# A nanobody against MoaB, side chain by side chain

The starting design is a nanobody that sits across two helices and a neighboring strand of its target, the molybdenum cofactor biosynthesis protein MoaB from the TACK group of archaea. All structures here are computer models, and every effect on binding is predicted from them, not measured.

Target sequence: MPHETPNVEPVFAVLVTSDSRFEALLEGARYEDESGKLAREALGEAGFRVLGPVLLPNDELTIMGVASYIAERGLANSILIVGGTGASPRDVSSDAVEEMCDRLLPGFGEAFRALTREEDVAKSVLTRATAGTLGDAVIFAVPGNPSAVELAVKRIIAPVIRHLLGELNR

Starting nanobody: QVQLVESGGGLVQVGGSLRLSCVVSGSVSILIIMGWYRQAPGKRREMVADIIIDDLIDYAGSVKGRFTISRDNAKKTSYLQMNNVKPEDTGVYYCRLFNRGEYWGQGTQVTVSS

Modelled complex:
């Protein structure tokens, strides 16, 4: 019998970063969250259990604190951060992933940018989409627009996540 | 600068109920992760319940179904409703806040008697 990696069932938590929607949440106002809804739907369609979305401000320490808590407590073993991957100083999700993770997975960002390049070279150059590992959890940061979320989930994350989680649990 | 003050502790009979409150003061605009932890004599401090914003709640297995954490952001307050208490629930209960850093209260004693 060939050796196999451990079979680890993915459980996703979706974190959405938006200052304007976070302020609306604080005030009890309604808001639209197309990308968070799409992320939940795309992951669910791929057969994964999904928690969230959880709405957060564009604050690096807040993002790191929530993501690391979820991973350390084992609430989810896969975290998808939607938004905050651009070149603006206010885009801090990629920085949070880079700061908190034990190891980065540069192949994720490379694959994402390669697929994005097929449609728009400028978007590919400007995005800092990234992924890394923290203990036995995987953390992804992707752009906040719906098409980027769909691309990341369906073309990259879903095909690889079970194997990746298995490797972290060897 | 940020202070957490617990209240509501005391003596409660086995099977009874108790409500703990934690008021946060100082320069904090929102409570990102509010939690309750407890420590019995001679044991390590353990998580009882945490709430992330209003979306994700995590309970220790030993209290799930009996305890409820909630929050009121307008009052900067977290609550722990303890129902059907057991002797093993005895300990000092600490409020925890994560908001760009970690803050702890001084603790409130809960003693469960038969």
């Amino acid at each position: 019998m060939p050796h196999e990696t451990p079979n680890v069932e993915p459980v996703f938590a979706v974190l959405v970063t938006s200052d304007s929607r976070f302020e609306a949440l604080l005030e009890g106002a309604r808001y639209e969250d197309e990308s968070g809804k799409l992320a939940r739907e795309a992951l669910g369609e791929a057969g994964f259990r999904v928690l969230g979305p959880v709405l957060l401000p564009n604050d690096e320490l807040t993002i790191m604190g929530v993501a690391s808590y979820i991973a350390e407590r084992g609430l989810a073993n896969s975290i998808l951060i939607v938004g905050g991957t651009g070149a603006s100083p206010r885009d801090v999700s990629s920085d949070a992933v880079e700061e908190m993770c034990d190891r980065l997975l540069p192949g994720f960002g490379e694959a994402f940018r390669a697929l994005t390049r097929e449609e728009d070279v400028a978007k590919s150059v400007l995005t800092r989409a990234t992924a890394g590992t923290l203990g036995d959890a995987v953390i992804f940061a992707v752009p906040g627009n719906p098409s980027a979320v769909e691309l990341a989930v369906k073309r990259i994350i879903a095909p690889v996540i079970r194997h990746l989680l298995g490797e972290l649990n060897r | 600068q940020v202070q957490l003050v617990e209240s509501g502790g005391g003596l409660v009979q086995v099977g009874g109920s108790l409500r703990l409150s934690c008021v946060v003061s100082g320069s904090v605009s929102i409570l990102i992760i509010m939690g309750w932890y407890r420590q019995a004599p001679g044991k390590r401090r353990e998580m009882v319940a945490d709430i992330i914003i209003d979306d994700l709640i995590d309970y220790a297995g030993s209290v799930k179904g009996r305890f409820t954490i909630s929050r009121d952001n307008a009052k900067k307050t977290s609550y722990l409703q303890m129902n059907n208490v057991k002797p093993e629930d005895t300990g000092v209960y600490y409020c925890r806040l994560f908001n760009r850093g970690e803050y702890w209260g001084q603790g409130t004693q809960v003693t469960v008697s038969s």

Residues are numbered sequentially along each chain, not by an antibody scheme. All three binding loops take part. In CDR1, Ile30 rests against the target's Phe22 and Leu26, while Ile32 and Ile33 meet Thr62 and Tyr69 on a second target helix.

In CDR2, Asp50 hydrogen-bonds to that same tyrosine, Ile52 lies beside it, and Ile53 reaches the target's Phe22. The binder's Asp55 and Leu56 cover the target's Val54, a strand residue, and its Asp58 forms a salt bridge with the target's Arg73. From CDR3, Phe98 lies over the target's Gly65, and Arg100 pairs with the target's Asp59.

Each variant is built on the running best and compared with it. Edits are always to the binder.

## The Val54 strand and the Asp59 loop

The first variant changes leucine 56 to isoleucine in CDR2, and predicted affinity increases. The leucine touches the target's Val54 and Ile70, whereas the isoleucine keeps Val54 and trades Ile70 for Leu51. The binder's Ile53 also leaves the target's Phe22. Isoleucine is just as greasy as leucine but branches closer to the backbone, a shape that may suit this hydrophobic patch better. Ile56 joins the running best.

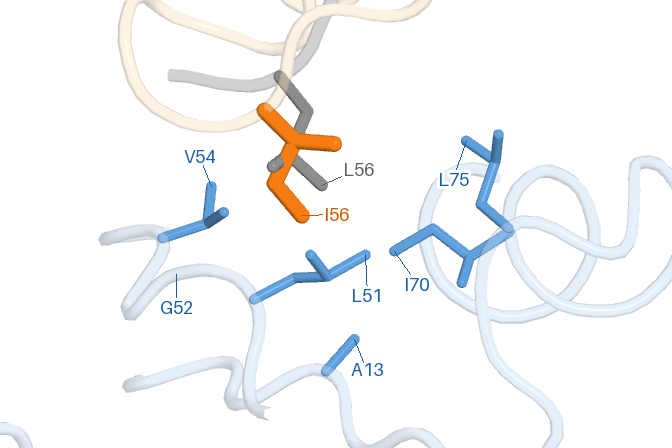
Leucine 56 to isoleucine near the target's Leu51, Val54 and Ile70, with the old side chain in gray, the new one in orange and target residues in blue. Throughout, dashed lines are the polar contacts of just the one model drawn; the text follows the consensus of the predictions, so the two can differ.

Next come three edits together: isoleucine 33 to valine, isoleucine 56 to valine and phenylalanine 98 to tryptophan. Predicted affinity stays about level. In CDR1, Val33 keeps the target's Tyr69 but falls short of Val66, which the isoleucine reaches in the running best. Val56 retains the target's Leu51 and Val54, and Trp98 in CDR3 adds Tyr69 to its contact with Gly65. Gains and losses may be cancelling, but this variant cannot separate them, and none of its edits is kept.

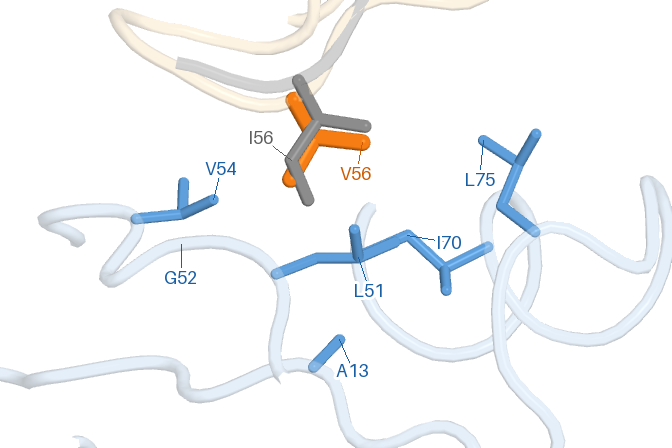
Isoleucine 56 to valine, shown with the target's Leu51, Val54 and Ile70.

Changing arginine 100 to isoleucine in CDR3 decreases predicted affinity sharply. The salt bridge to the target's Asp59 disappears, and the isoleucine finds no lasting contact in its place. Elsewhere, the binder's Ile33 and Asp55 lose the target's Val66 and Val54, respectively. A bulky hydrophobic group may be a poor neighbor for an acidic loop, although this edit cannot distinguish that cost from the loss of the charge. Arg100 stays.

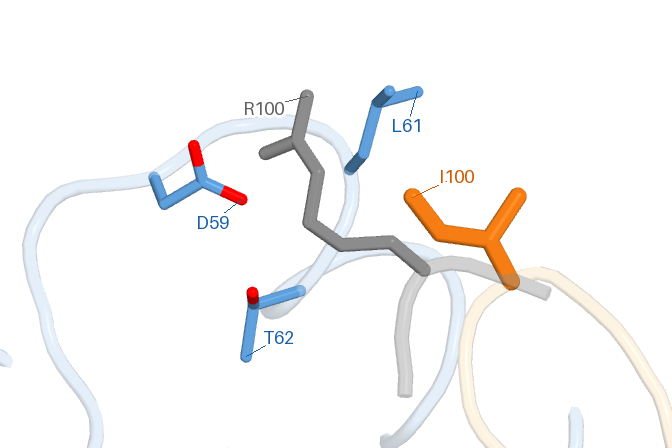
Arginine 100 to isoleucine, beside the target's Asp59, Leu61 and Thr62.

With isoleucine 56 to threonine, predicted affinity decreases. Threonine has the same early branch but is smaller and carries a hydroxyl. It loses the target's Leu51 and only grazes Val54, and the whole nanobody shifts, pulling its Ile30 off the target's Leu26 and its Ile52 off the target's Ile70. The likely lesson is that this patch needs a nonpolar partner, so the isoleucine remains.

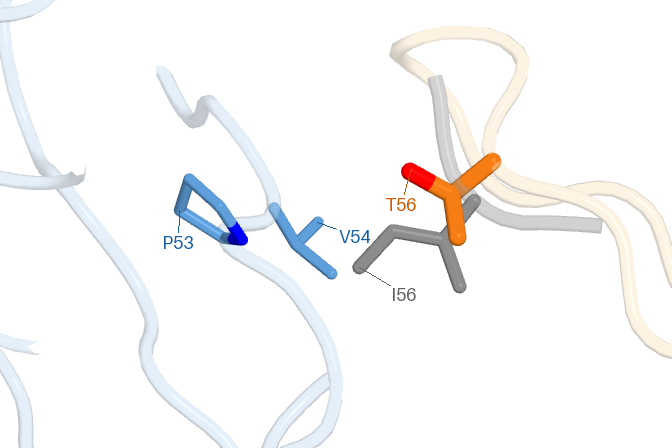
Isoleucine 56 to threonine near the target's Pro53 and Val54, with the old binder overlaid on the new pose.

Isoleucine 53 to asparagine, also in CDR2, leaves predicted affinity essentially unchanged. In the running best, the isoleucine leans on the target's Val54. The asparagine instead hydrogen-bonds to the backbone of the target's Leu55. A strand's exposed backbone offers polar partners, so this may be an even trade of hydrophobic contact for a hydrogen bond. The edit is not adopted.

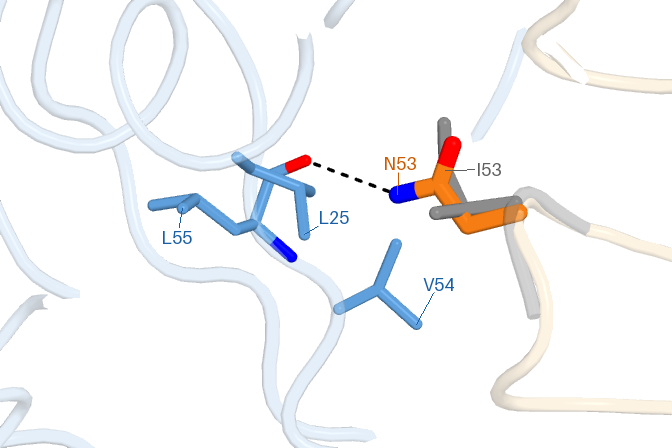
Isoleucine 53 to asparagine, with the target's Leu25, Val54 and Leu55.

Lengthening aspartate 55 to glutamate makes little difference to predicted affinity. Both acids lie against the target's Val54, and the binder's Ile52 picks up the target's Val66. With charge and partner preserved, the extra carbon seems to have little to do, and the running best keeps aspartate.

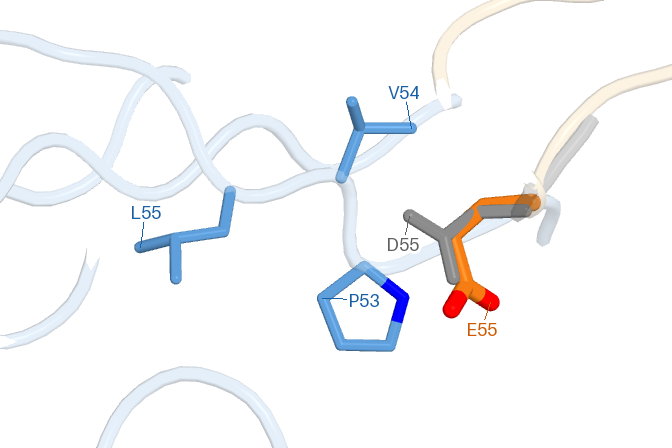
Aspartate 55 to glutamate, alongside the target's Pro53, Val54 and Leu55.

## CDR3 and the helix around Gly65

Phenylalanine 98 to tryptophan, now on its own, increases predicted affinity. The phenylalanine covers the target's Gly65, and the larger ring spreads to Thr62 as well. Glycine has no side chain, so it leaves a flat opening on a helix that a broad aromatic group can plausibly fill. Nearby, the binder's Ile52 gains the target's Val66 as its Ile33 loses it, and Arg100 fits more closely against the target's Asp59. Trp98 is carried forward.

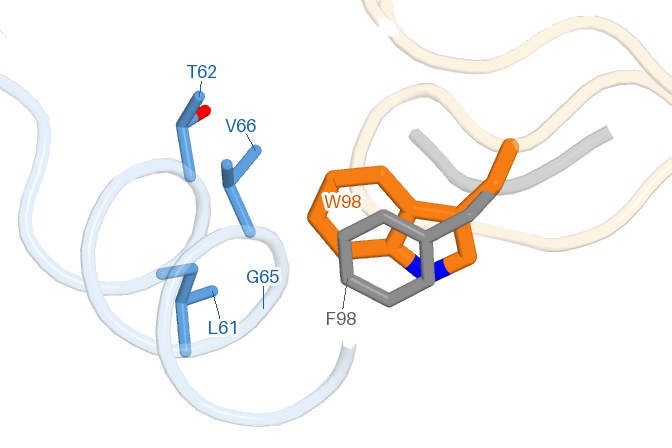
Phenylalanine 98 to tryptophan, over the target's Leu61, Thr62, Gly65 and Val66.

The following variant combines isoleucine 30 to serine, isoleucine 56 to leucine and arginine 100 to leucine. The result is a large decrease in predicted affinity. Ser30 keeps the target's Phe22 but loses Leu26, while the binder's Leu56 touches the target's Leu51, Val54 and Ile70. Leu100 still meets the target's Leu61 but cannot pair with Asp59. That echoes the earlier hydrophobic edit at position 100, though the variant also undoes a favorable edit at 56, so the blame cannot be assigned. It is set aside.

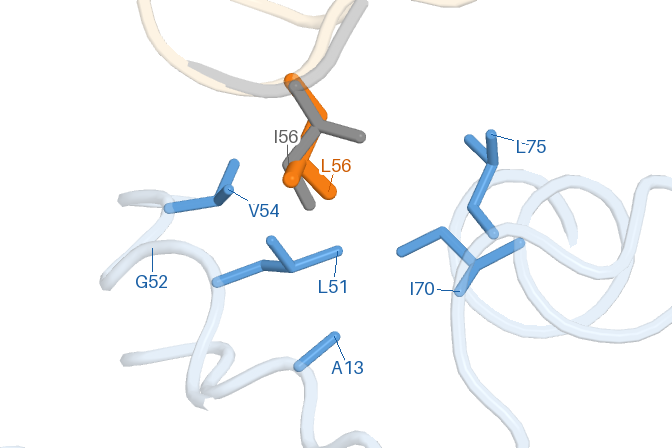
Isoleucine 56 to leucine, among the target's Leu51, Val54 and Ile70.

Another trio is aspartate 50 to tyrosine, isoleucine 56 to valine and arginine 100 to tryptophan. Predicted affinity decreases steeply, and the nanobody settles into a different pose. Tyr50 gives up the hydrogen bond to the target's Tyr69 and lands on Phe22 and Leu26. Trp100 leaves the target's Asp59 for Leu51, Gly52 and Val54, while Val56 ends up just brushing the target's Thr62. Replacing two charged residues with large rings may remove what holds the original orientation, but no one edit is isolated. None is retained.

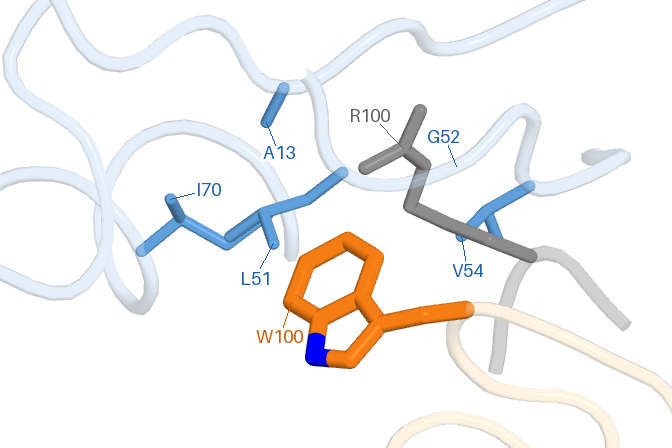
Arginine 100 to tryptophan near the target's Leu51, Gly52 and Val54, with the old binder overlaid on the new pose.

## The CDR2 turn

When the edit is isoleucine 53 to methionine, predicted affinity increases. Both side chains touch the target's Val54. Around them, the binder's Asp55 gains the target's Pro53 and its Ile52 loses the target's Val66. These small changes do not clearly explain the gain, though a flexible, unbranched side chain may let the turn settle more comfortably against the strand. Met53 enters the running best.

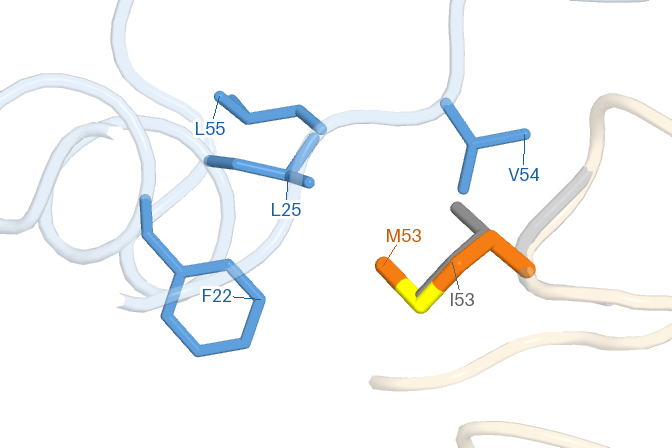
Isoleucine 53 to methionine, with the target's Phe22, Leu25, Val54 and Leu55.

Aspartate 55 to glutamate returns on this new background, and predicted affinity holds steady. Either acid now rests against both Pro53 and Val54 of the target. Length again seems to matter little, and Asp55 stays.

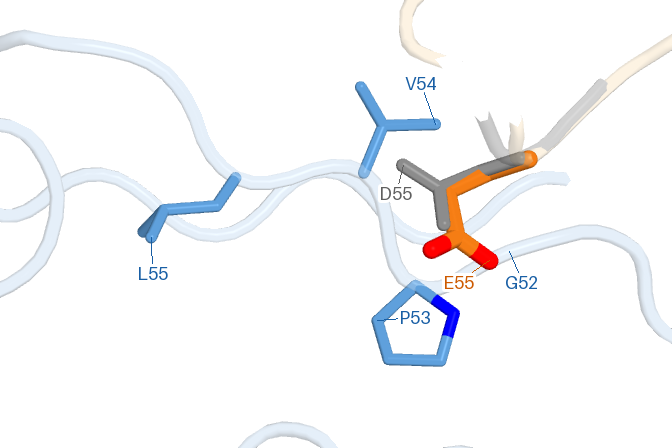
Aspartate 55 to glutamate, next to the target's Gly52, Pro53 and Val54.

At the same position, aspartate 55 to leucine decreases predicted affinity. The leucine keeps the target's Val54 but loses Pro53, and new contacts from the binder's Ile52 to the target's Val66 and from Met53 to the target's Phe22 do not compensate. Given that glutamate is tolerated, this spot may be exposed enough to prefer a polar or acidic group despite its hydrophobic neighbors. The leucine is dropped.

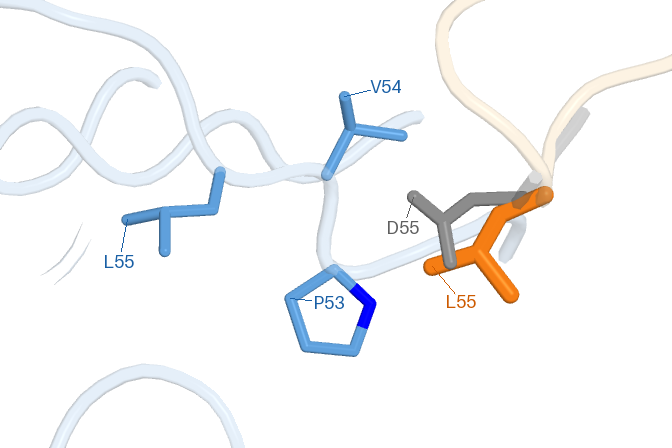
Aspartate 55 to leucine, beside the target's Pro53, Val54 and Leu55.

## CDR1 and the Phe22 helix

One variant brings together isoleucine 30 to leucine, isoleucine 32 to leucine and methionine 53 to glycine. Predicted affinity decreases. Leu30 loses the target's Phe22 and hardly reaches Leu26, Leu32 keeps the target's Thr62, and Gly53 has almost no contact with the target's Val54. The binder's Asp55 moves from the target's Pro53 and Val54 to Leu51, a backbone hydrogen bond with Gly52 and a salt bridge with Arg40. These new interactions apparently fail to repay the lost hydrophobic contact, and the running best stands.

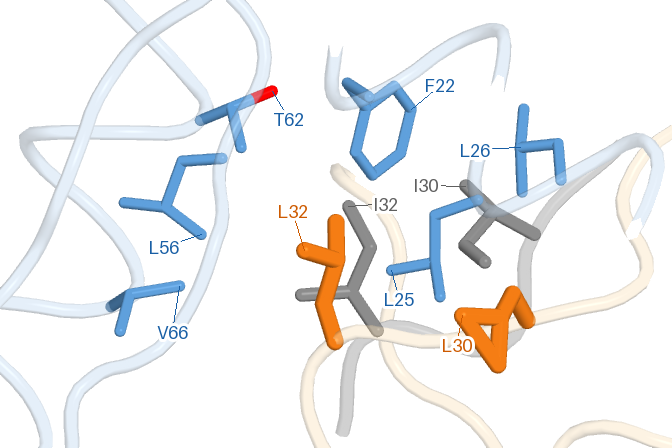
Isoleucine 30 to leucine and isoleucine 32 to leucine, facing the target's Phe22, Leu26 and Thr62.

Valine 28 to isoleucine, isoleucine 30 to alanine and methionine 34 to isoleucine, all in CDR1, together increase predicted affinity. Positions 28 and 34 have no consistent target contact before or after, and Ala30 keeps the target's Leu26 while giving up Phe22. The binder's Ile32 and Met53 now take over that phenylalanine, and its Ile33 regains the target's Val66. The smaller alanine may make room for its neighbors, or the other two edits may reshape the loop from within. Credit belongs to the group, and all three are kept.

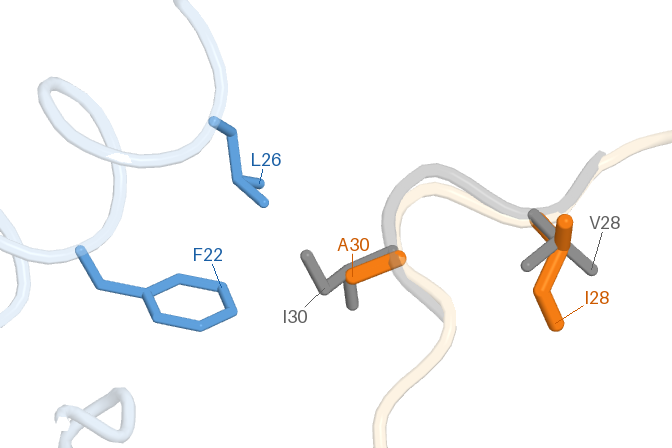
Isoleucine 30 to alanine and valine 28 to isoleucine, with the target's Phe22 and Leu26.

## The rim of the site

Cutting arginine 100 to glycine leaves predicted affinity about where it was. The salt bridge with the target's Asp59 goes and only a faint touch on Leu61 remains, while the binder's Ile52 and Asp58 gain the target's Val66 and Tyr69, respectively. So the bridge is not essential, at least on this background. The earlier losses may owe more to placing a large hydrophobic side chain here, or the intervening edits may have made the bridge dispensable. The running best retains arginine.

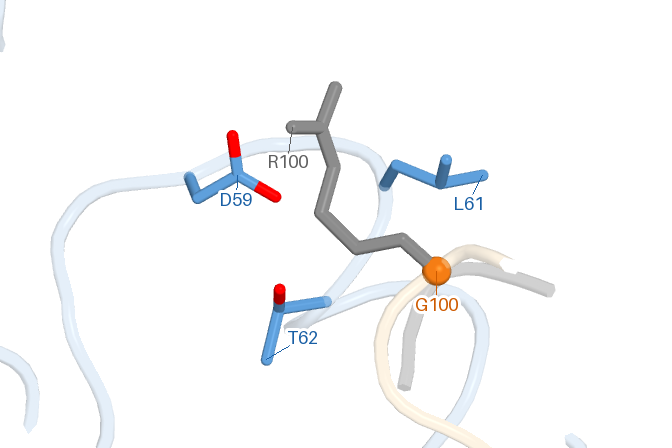
Arginine 100 to glycine, near the target's Asp59, Leu61 and Thr62.

Aspartate 58 to proline in CDR2 has no clear effect on predicted affinity. Proline keeps the contact with the target's Leu75 but loses the salt bridge to Arg73. That arginine finds other partners, forming a hydrogen bond with the binder's Tyr37 and a salt bridge with its Asp50, though it also comes near the like-charged binder residue Arg96. The exchange appears to balance out, and Asp58 remains.

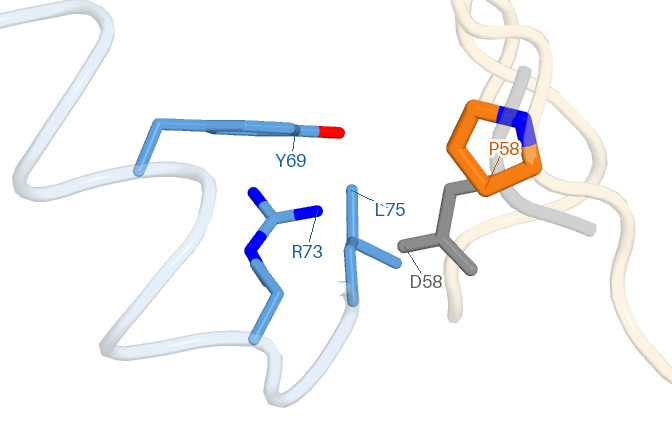
Aspartate 58 to proline, with the target's Tyr69, Arg73 and Leu75.

Isoleucine 56 to valine, tested alone, gives much the same predicted affinity. Valine holds the target's Leu51 but not Val54. The binder's Asp55 slips off the target's Pro53, and its Ile52 gains the target's Val66. Valine is nearly the shape of threonine, yet is tolerated, which supports the idea that polarity was the trouble there. Ile56 stays.

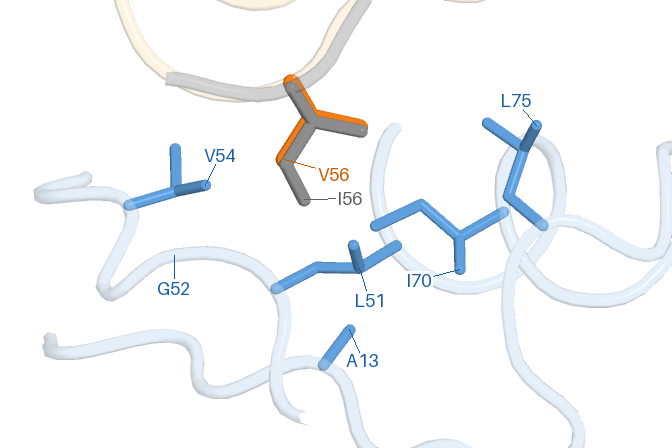
Isoleucine 56 to valine, against the target's Leu51, Gly52 and Val54.

## The whole interface

The best design overall carries Ile28, Ala30, Ile34, Met53, Ile56 and Trp98. Its predicted affinity is far higher than that of the start, and its interface is modelled with confidence.

Final nanobody: QVQLVESGGGLVQVGGSLRLSCVVSGSISALIIIGWYRQAPGKRREMVADIIMDDIIDYAGSVKGRFTISRDNAKKTSYLQMNNVKPEDTGVYYCRLWNRGEYWGQGTQVTVSS

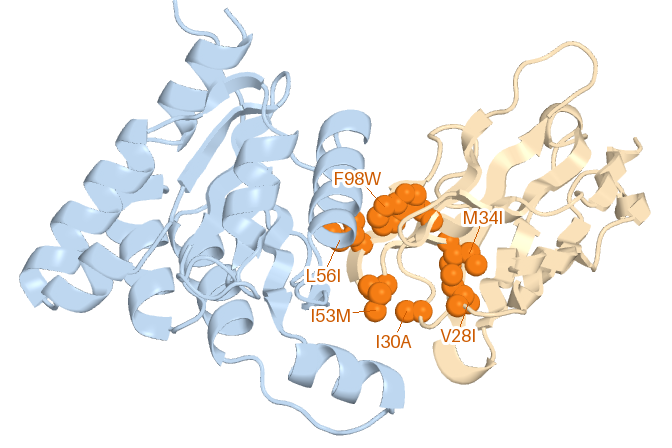
The final complex, with the target in pale blue, the binder in pale orange and the side chains that differ from the start as orange spheres.

The predictions favor a mostly hydrophobic binding surface. At binder position 56, that means a nonpolar side chain branched near the backbone, isoleucine or valine, against the target's Leu51 patch. At 98 they favor tryptophan over the target's Gly65 and Thr62, and at 53 methionine between the target's Phe22 and Val54. The binder's Ile32, Ile33 and Ile52 complete the cover of the two helices, and position 30 can be small, at least alongside Ile28 and Ile34.

Among the binder's polar residues, Asp50 hydrogen-bonds to the target's Tyr69 and is reasonable to keep, though it is never edited alone. Position 55 does well with either acid, and the salt bridges from 58 and 100 can each be given up late in the run at little predicted cost. What the predictions disfavor is threonine at 56, leucine at 55 and, most strongly, a bulky hydrophobic side chain at 100 beside the target's Asp59.